# A helical minibinder against a Cellulophaga dehydratase

The starting design is a 65-residue minibinder that lays two helices against a putative pterin-4-alpha-carbinolamine dehydratase from Cellulophaga.

Target sequence: MEALSILEIERILEQLDGWEYIDGAIETSFQFENFKEAFTIMTRIAFECEAQGHHPDWSNVYNSLHIRLNTHDVEGVTEKDFRLARAIESIVDSE

Starting design: SELIKKILSDAEIIVQALANYGYYKRLYERAGGADRREHARMMKYYSRIARHALKRYLKKLKRAQ

Modelled complex:
Amino acid sequence: MEALSILEIERILEQLDGWEYIDGAIETSFQFENFKEAFTIMTRIAFECEAQGHHPDWSNVYNSLHIRLNTHDVEGVTEKDFRLARAIESIVDSE
Amino acid sequence: SELIKKILSDAEIIVQALANYGYYKRLYERAGGADRREHARMMKYYSRIARHALKRYLKKLKRAQ
Repeated sequence: MEALSILEIERILEQLDGWEYIDGAIETSFQFENFKEAFTIMTRIAFECEAQGHHPDWSNVYNSLHIRLNTHDVEGVTEKDFRLARAIESIVDSE
Repeated sequence: SELIKKILSDAEIIVQALANYGYYKRLYERAGGADRREHARMMKYYSRIARHALKRYLKKLKRAQ
């Protein structure tokens, strides 16, 4: 699997509102009502990460969740990153 | 109802994110150098939060119809 070009990344991001390409990764930020909701969302995302075999660099403070995705093997962004990002959006959208 | 409570929660998140965006925008307008870049970063942070919350809000409104 090879890193996507900047043009390809930007094209895909046009259809993935709220995500940006920054320093070799795609990132986004969420806030939820409280810690319980943020943690529940993180738990659902964690199960999806295990299913896909792909995991984020993320952080949580109370109701805030920050997610950064890239593929370390190629030091860039790949289709794995976008597949997980779309799954994350689907999980968040169901709340 | 729980759906209405969640809609109101999303709306509150939007309002707070926009207020924070506005706060950092004023700091950005007065700053230079590294401070200006940091304020721009905070503006992007709150913009992302607002957009995600708005997306959830609008989807829930459609479900409430």

Helix 2 supplies most of the interface. Its R48, I49 and H52 lie along target strand residues T28 to Q31, while its K55 and K59 pair with acidic side chains on a target helix. From helix 1, S9 and I13 rest against target Q31 to E33. All structures and binding outcomes here, however plausible, are computed rather than measured.

## The strand and its flanks

Trial 1 makes I49Q, and the variant is predicted to bind less strongly than the start. Binder I49 rests on target S29 and Q31, and a polar, flexible glutamine may cover them less well. The variant cannot be placed reliably.

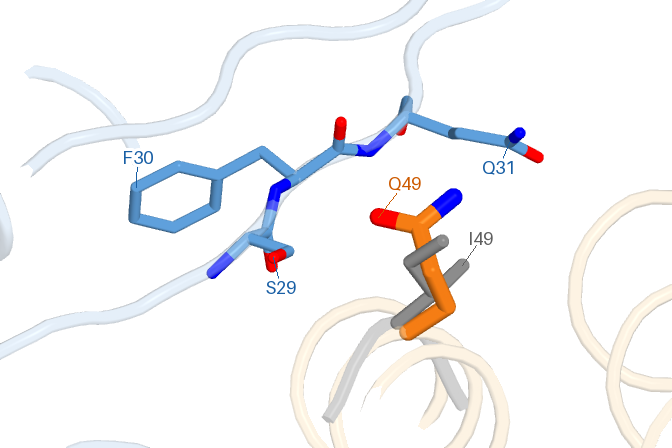
I49Q, overlaid on the earlier pose, with the old side chain gray, the new one orange and target S29, F30 and Q31 blue. Each close-up shows one of several predicted models, with close polar atoms joined by dashes; the text goes by what most predictions agree on, which may be fewer bonds.

In trial 2, the prediction for S9H, I13E and K44R is a loss. No dependable structure emerges to separate the changes, though I13E puts a charge where isoleucine meets target Q31 and F32.

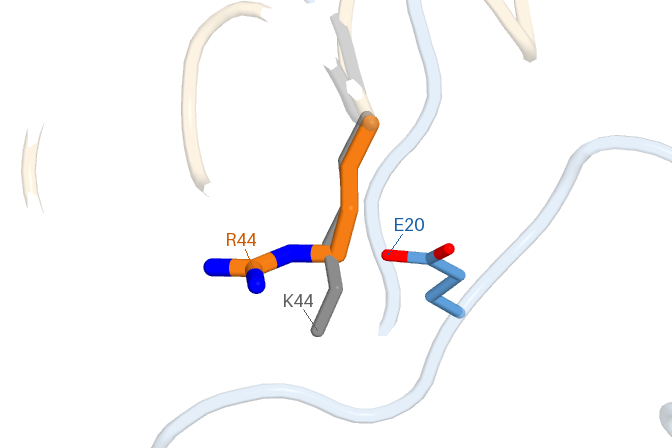
K44R, overlaid on the earlier pose, beside target E20.

After R48N in trial 3, predicted binding is far better than that of the start. Arginine forms a salt bridge with target E20 and a hydrogen bond with target S29. Asparagine instead bonds to the backbone of target G18, and binder I49 gains contact with target F30. The smaller side chain may let the helix settle better against the strand. This variant becomes the current lead.

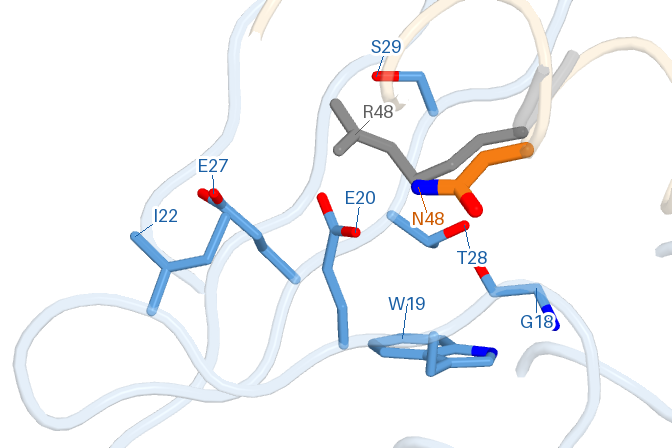
R48N among target G18, E20, T28 and S29.

## Helix 2 and the acidic patch

Introduced into the current lead in trial 4, K6E and K59E produce a large predicted loss. Binder K59 pairs with target D93, and binder K6 grazes target E37 and E95. The variant's placement is uncertain, but repulsion between like charges is plausible at either site.

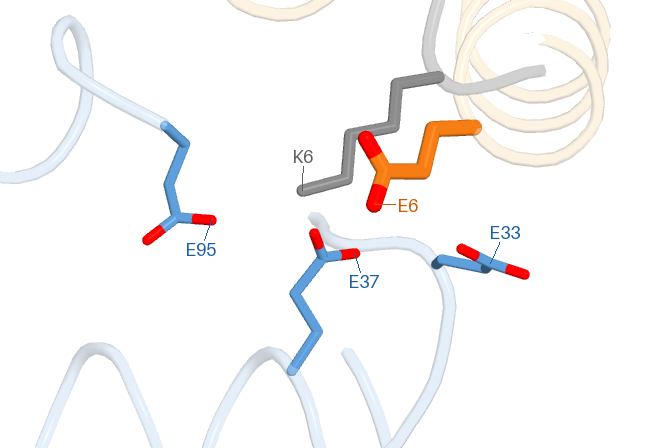
K6E near target E33, E37 and E95.

The N48H and K60E variant of trial 5 is expected to bind much less strongly. The replaced residues donate hydrogen bonds to the target backbone at G18 and E95, and glutamate seems ill suited to the acidic end of that chain. Without a trustworthy pose, neither change can be singled out.

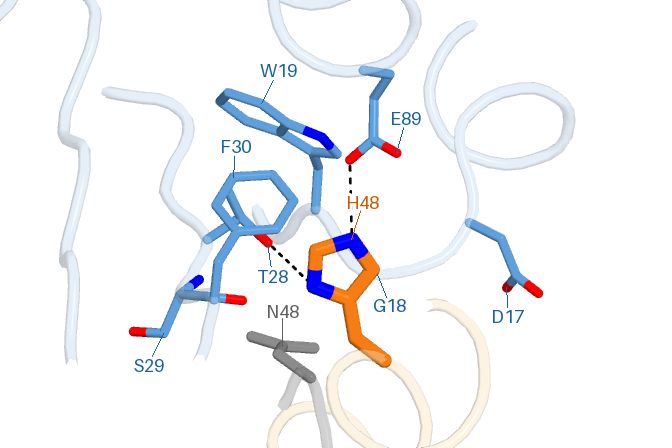
N48H near target G18, T28 and S29.

For H52L, K55R and R56N in trial 6, the prediction is a large loss. Binder H52 hydrogen-bonds to target T28 and E89, binder K55 pairs with target E89 and D93, and binder R56 bonds to the backbone of target Q31. The new contacts are unresolved, but leucine's side chain cannot hydrogen-bond and asparagine lacks arginine's reach.

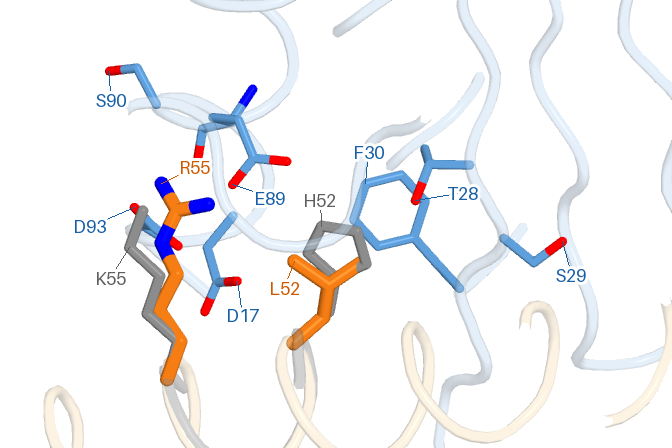
H52L and K55R, overlaid on the earlier pose, near target T28, F30, E89 and D93.

With R41K, I49L and H52K in trial 7, modelled binding is far worse than that of the current lead. Binder position 41 makes no lasting contact, and leucine keeps isoleucine's partners. Binder K52 pairs with target E89 and bonds to the backbone of target D17, but lacks histidine's bond to target T28. Binder K55 loses its bridge to target E89, perhaps through competition between the lysines, and binder Y45 loses its bond to target S64.

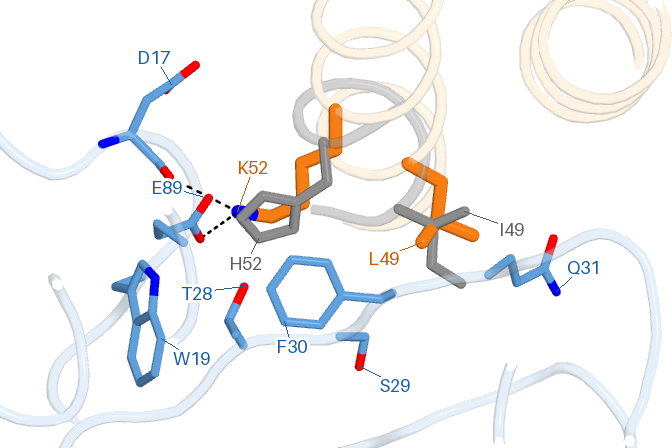
H52K and I49L near target D17, T28, F30 and E89.

In trial 8, I13L and R56E produce a large computed loss. Both original residues lean on target F32. Glutamate cannot donate arginine's hydrogen bond to the target backbone, a possible cause that the uncertain pose leaves open.

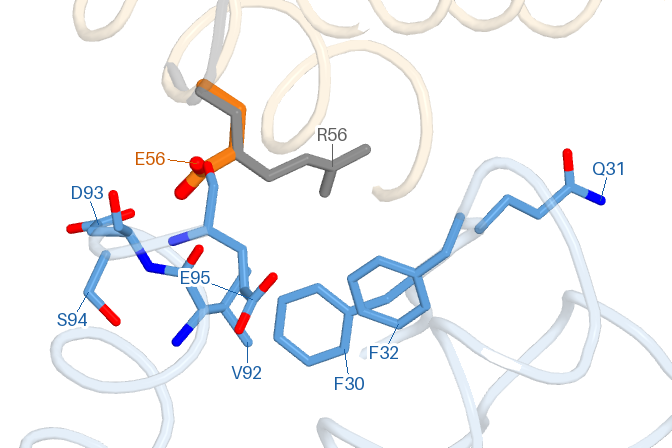
R56E, overlaid on the earlier pose, near target Q31, F32 and V92.

Trial 9 combines K44Q, R56E and K60R, and the variant is predicted to bind much more weakly. Its contacts cannot be assigned, but it removes two positive charges and adds a negative one opposite an acidic surface.

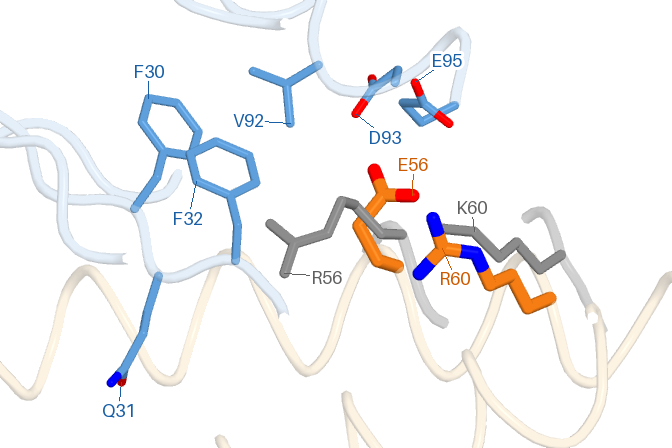
R56E and K60R near target F32, V92, D93 and E95.

## The surface around target Q31

The prediction for S9E, I49T and K60R in trial 10 is a large loss. No reliable arrangement is found. Glutamate at binder position 9 may repel target E33, and threonine offers target S29 to Q31 less nonpolar surface than isoleucine does.

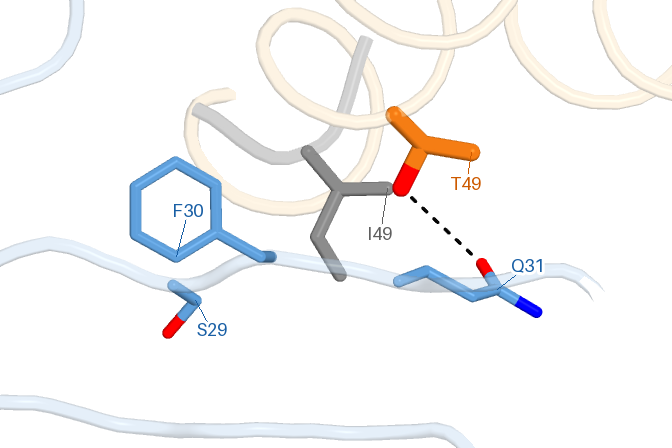
I49T beside target S29, F30 and Q31.

After I13A and I49Q in trial 11, expected binding falls far below that of the current lead. Both isoleucines touch target Q31, one from each helix. Shortening one and making the other polar plausibly undoes this shared packing, although the new geometry is unclear.

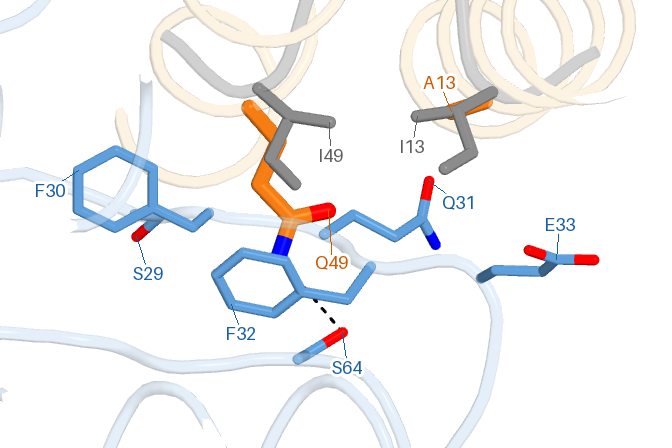
I49Q and I13A around target F30, Q31 and F32.

In trial 12, S9L and I13K bring a large predicted loss. The variant has no well-defined position on the target. Lysine, like glutamate earlier, may be a poor substitute for isoleucine against target F32.

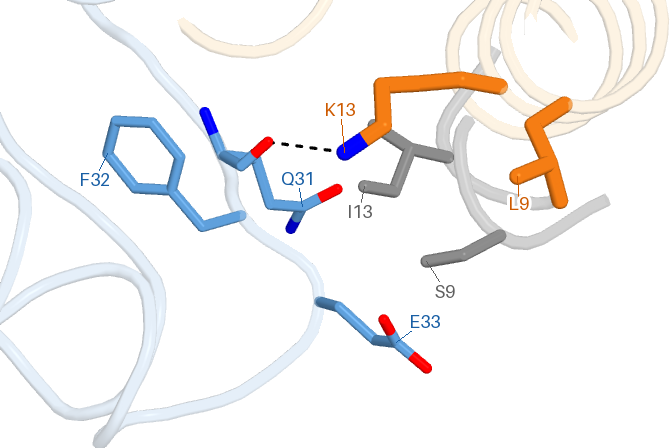
I13K and S9L beside target Q31, F32 and E33.

## The region around target G18 and E20

The N48R and Y57F variant of trial 13 is expected to bind far less strongly. Binder position 57 has no stable contact in either form, while arginine regains its salt bridge with target E20. Read with trial 3, this suggests that arginine fits poorly here despite the charge pairing.

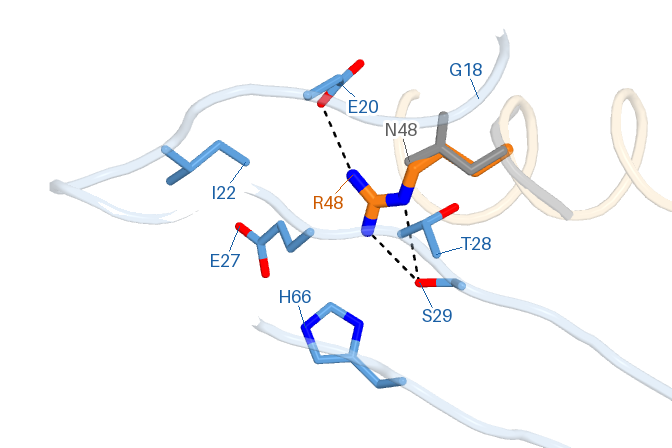
N48R among target G18, E20, T28 and S29.

For K44R and R51L in trial 14, the prediction is a gain. Where lysine only rests against target E20, arginine forms a salt bridge and also reaches target I22. Binder L51 gives up a salt bridge with target D17 but still touches that residue. The broad guanidinium group at binder position 44 may explain the gain, though neither change is tested alone. Both are carried forward.

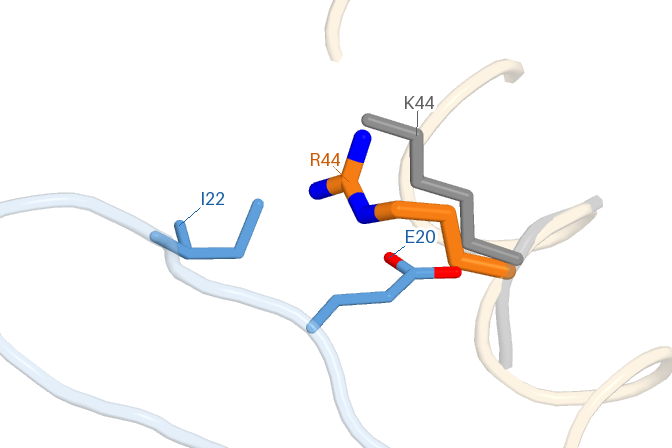
K44R beside target E20 and I22.

With K5R, Y45V and N48H in trial 15, modelled binding is better than that of the current lead. Binder R5 adds a salt bridge with target E33. Binder H48 trades the backbone bond at target G18 for a bond to target E20, and lies against target G18 and T28. These additions appear to outweigh the loss of tyrosine's bond to target S64, and all three changes are kept. Histidine is thus tolerated here, which casts suspicion on K60E in trial 5.

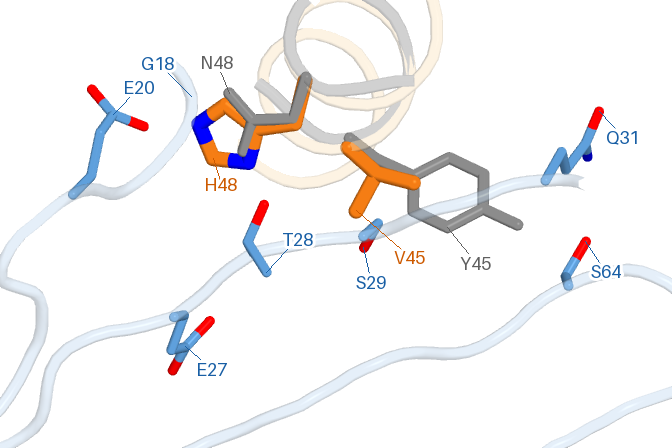
N48H and Y45V near target G18, E20, T28 and S64.

## The middle of helix 2

In trial 16, L51R and H52R produce a large computed loss. The arginines form salt bridges with target D17 and E89, yet binder R44, H48 and I49 lose their packing against target I22, T28 and F30, respectively. The long side chains may secure their charge pairs at the expense of the helix's close fit.

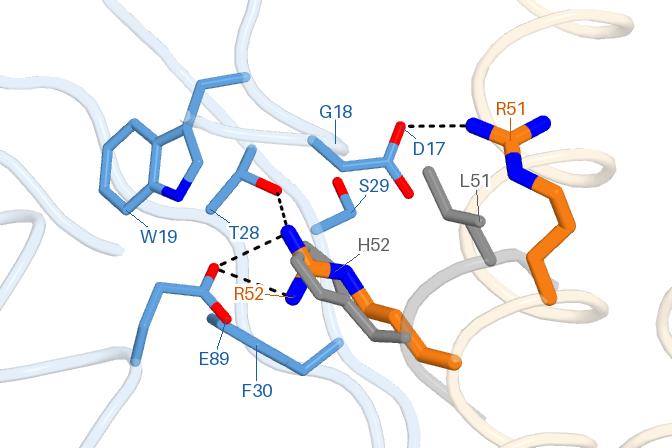
H52R and L51R near target D17, T28, F30 and E89.

The H48Q and K59I variant of trial 17 is predicted to bind more strongly. Glutamine keeps the bond to target E20 and adds bonds to the side chain and backbone of target S29. Binder H52 exchanges its bond to target T28 for bonds to target E89 and the target S29 backbone. Isoleucine rests on target D93, replacing lysine's backbone bond there. The richer network along the strand may account for the gain, and both changes enter the current lead.

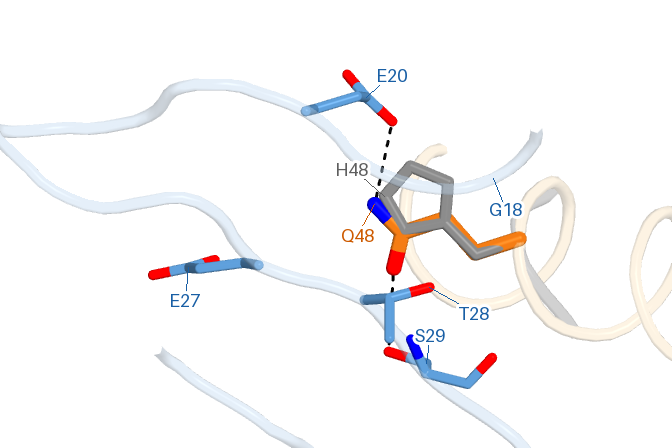
H48Q among target E20, T28 and S29.

## The face of helix 1

For R5M, S9Y and I13V in trial 18, the prediction is a loss. Methionine drops the salt bridge to target E33, tyrosine keeps serine's contact there, and valine only brushes target Q31 and leaves target F32. Binder R56 and K60 also lose their bonds to the target backbone. New contacts, including a bridge from binder R56 to target E37, apparently do not compensate.

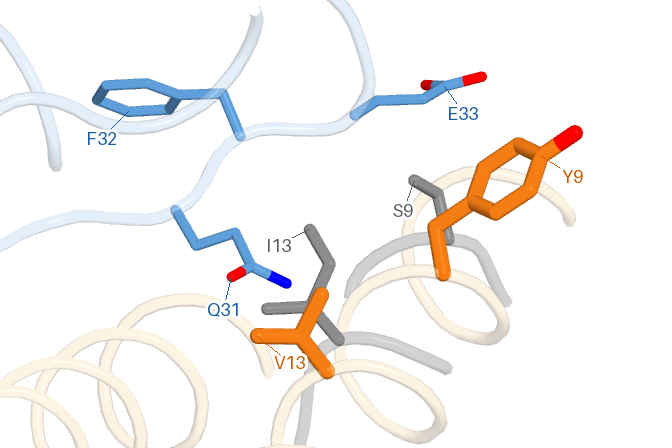
S9Y and I13V beside target Q31, F32 and E33.

## The whole interface

The best design comes from trial 17 and is predicted to bind far better than the start. It carries K5R, K44R, Y45V, R48Q, R51L and K59I, and its interface is modelled with confidence.

Final design: SELIRKILSDAEIIVQALANYGYYKRLYERAGGADRREHARMMRVYSQIALHALKRYLIKLKRAQ

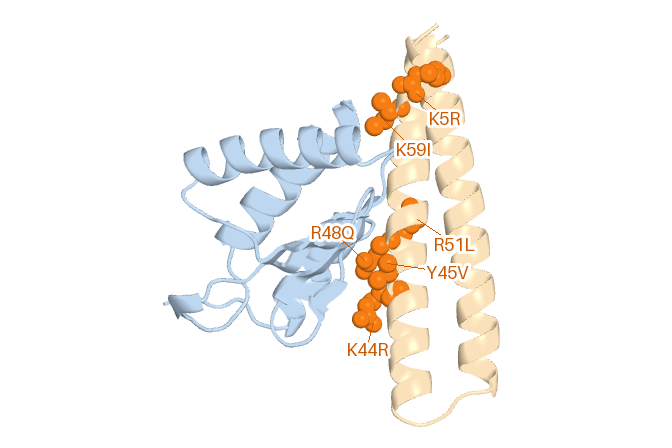
The final complex, with the target pale blue, the binder pale orange and side chains that differ from the start as orange spheres.

The predictions favor a helix fitted closely along target T28 to Q31. Binder position 48 does best with a medium-sized polar residue: asparagine far outranks arginine, and histidine and glutamine appear in still better combinations. Histidine is favored at binder position 52, and isoleucines at 13 and 49 cover target S29 to F32. Around this core, binder R5, R44, K55, R56 and K60 complement an acidic surface. Only binder positions 48 and 49 are tested alone, so the other preferences are less certain.

The predictions disfavor glutamate facing the acidic patch, polar or smaller replacements for the two isoleucines, arginine at binder position 48, and lysine or arginine at 52. On this target, an added salt bridge appears useful only when packing and hydrogen bonding along the strand are preserved.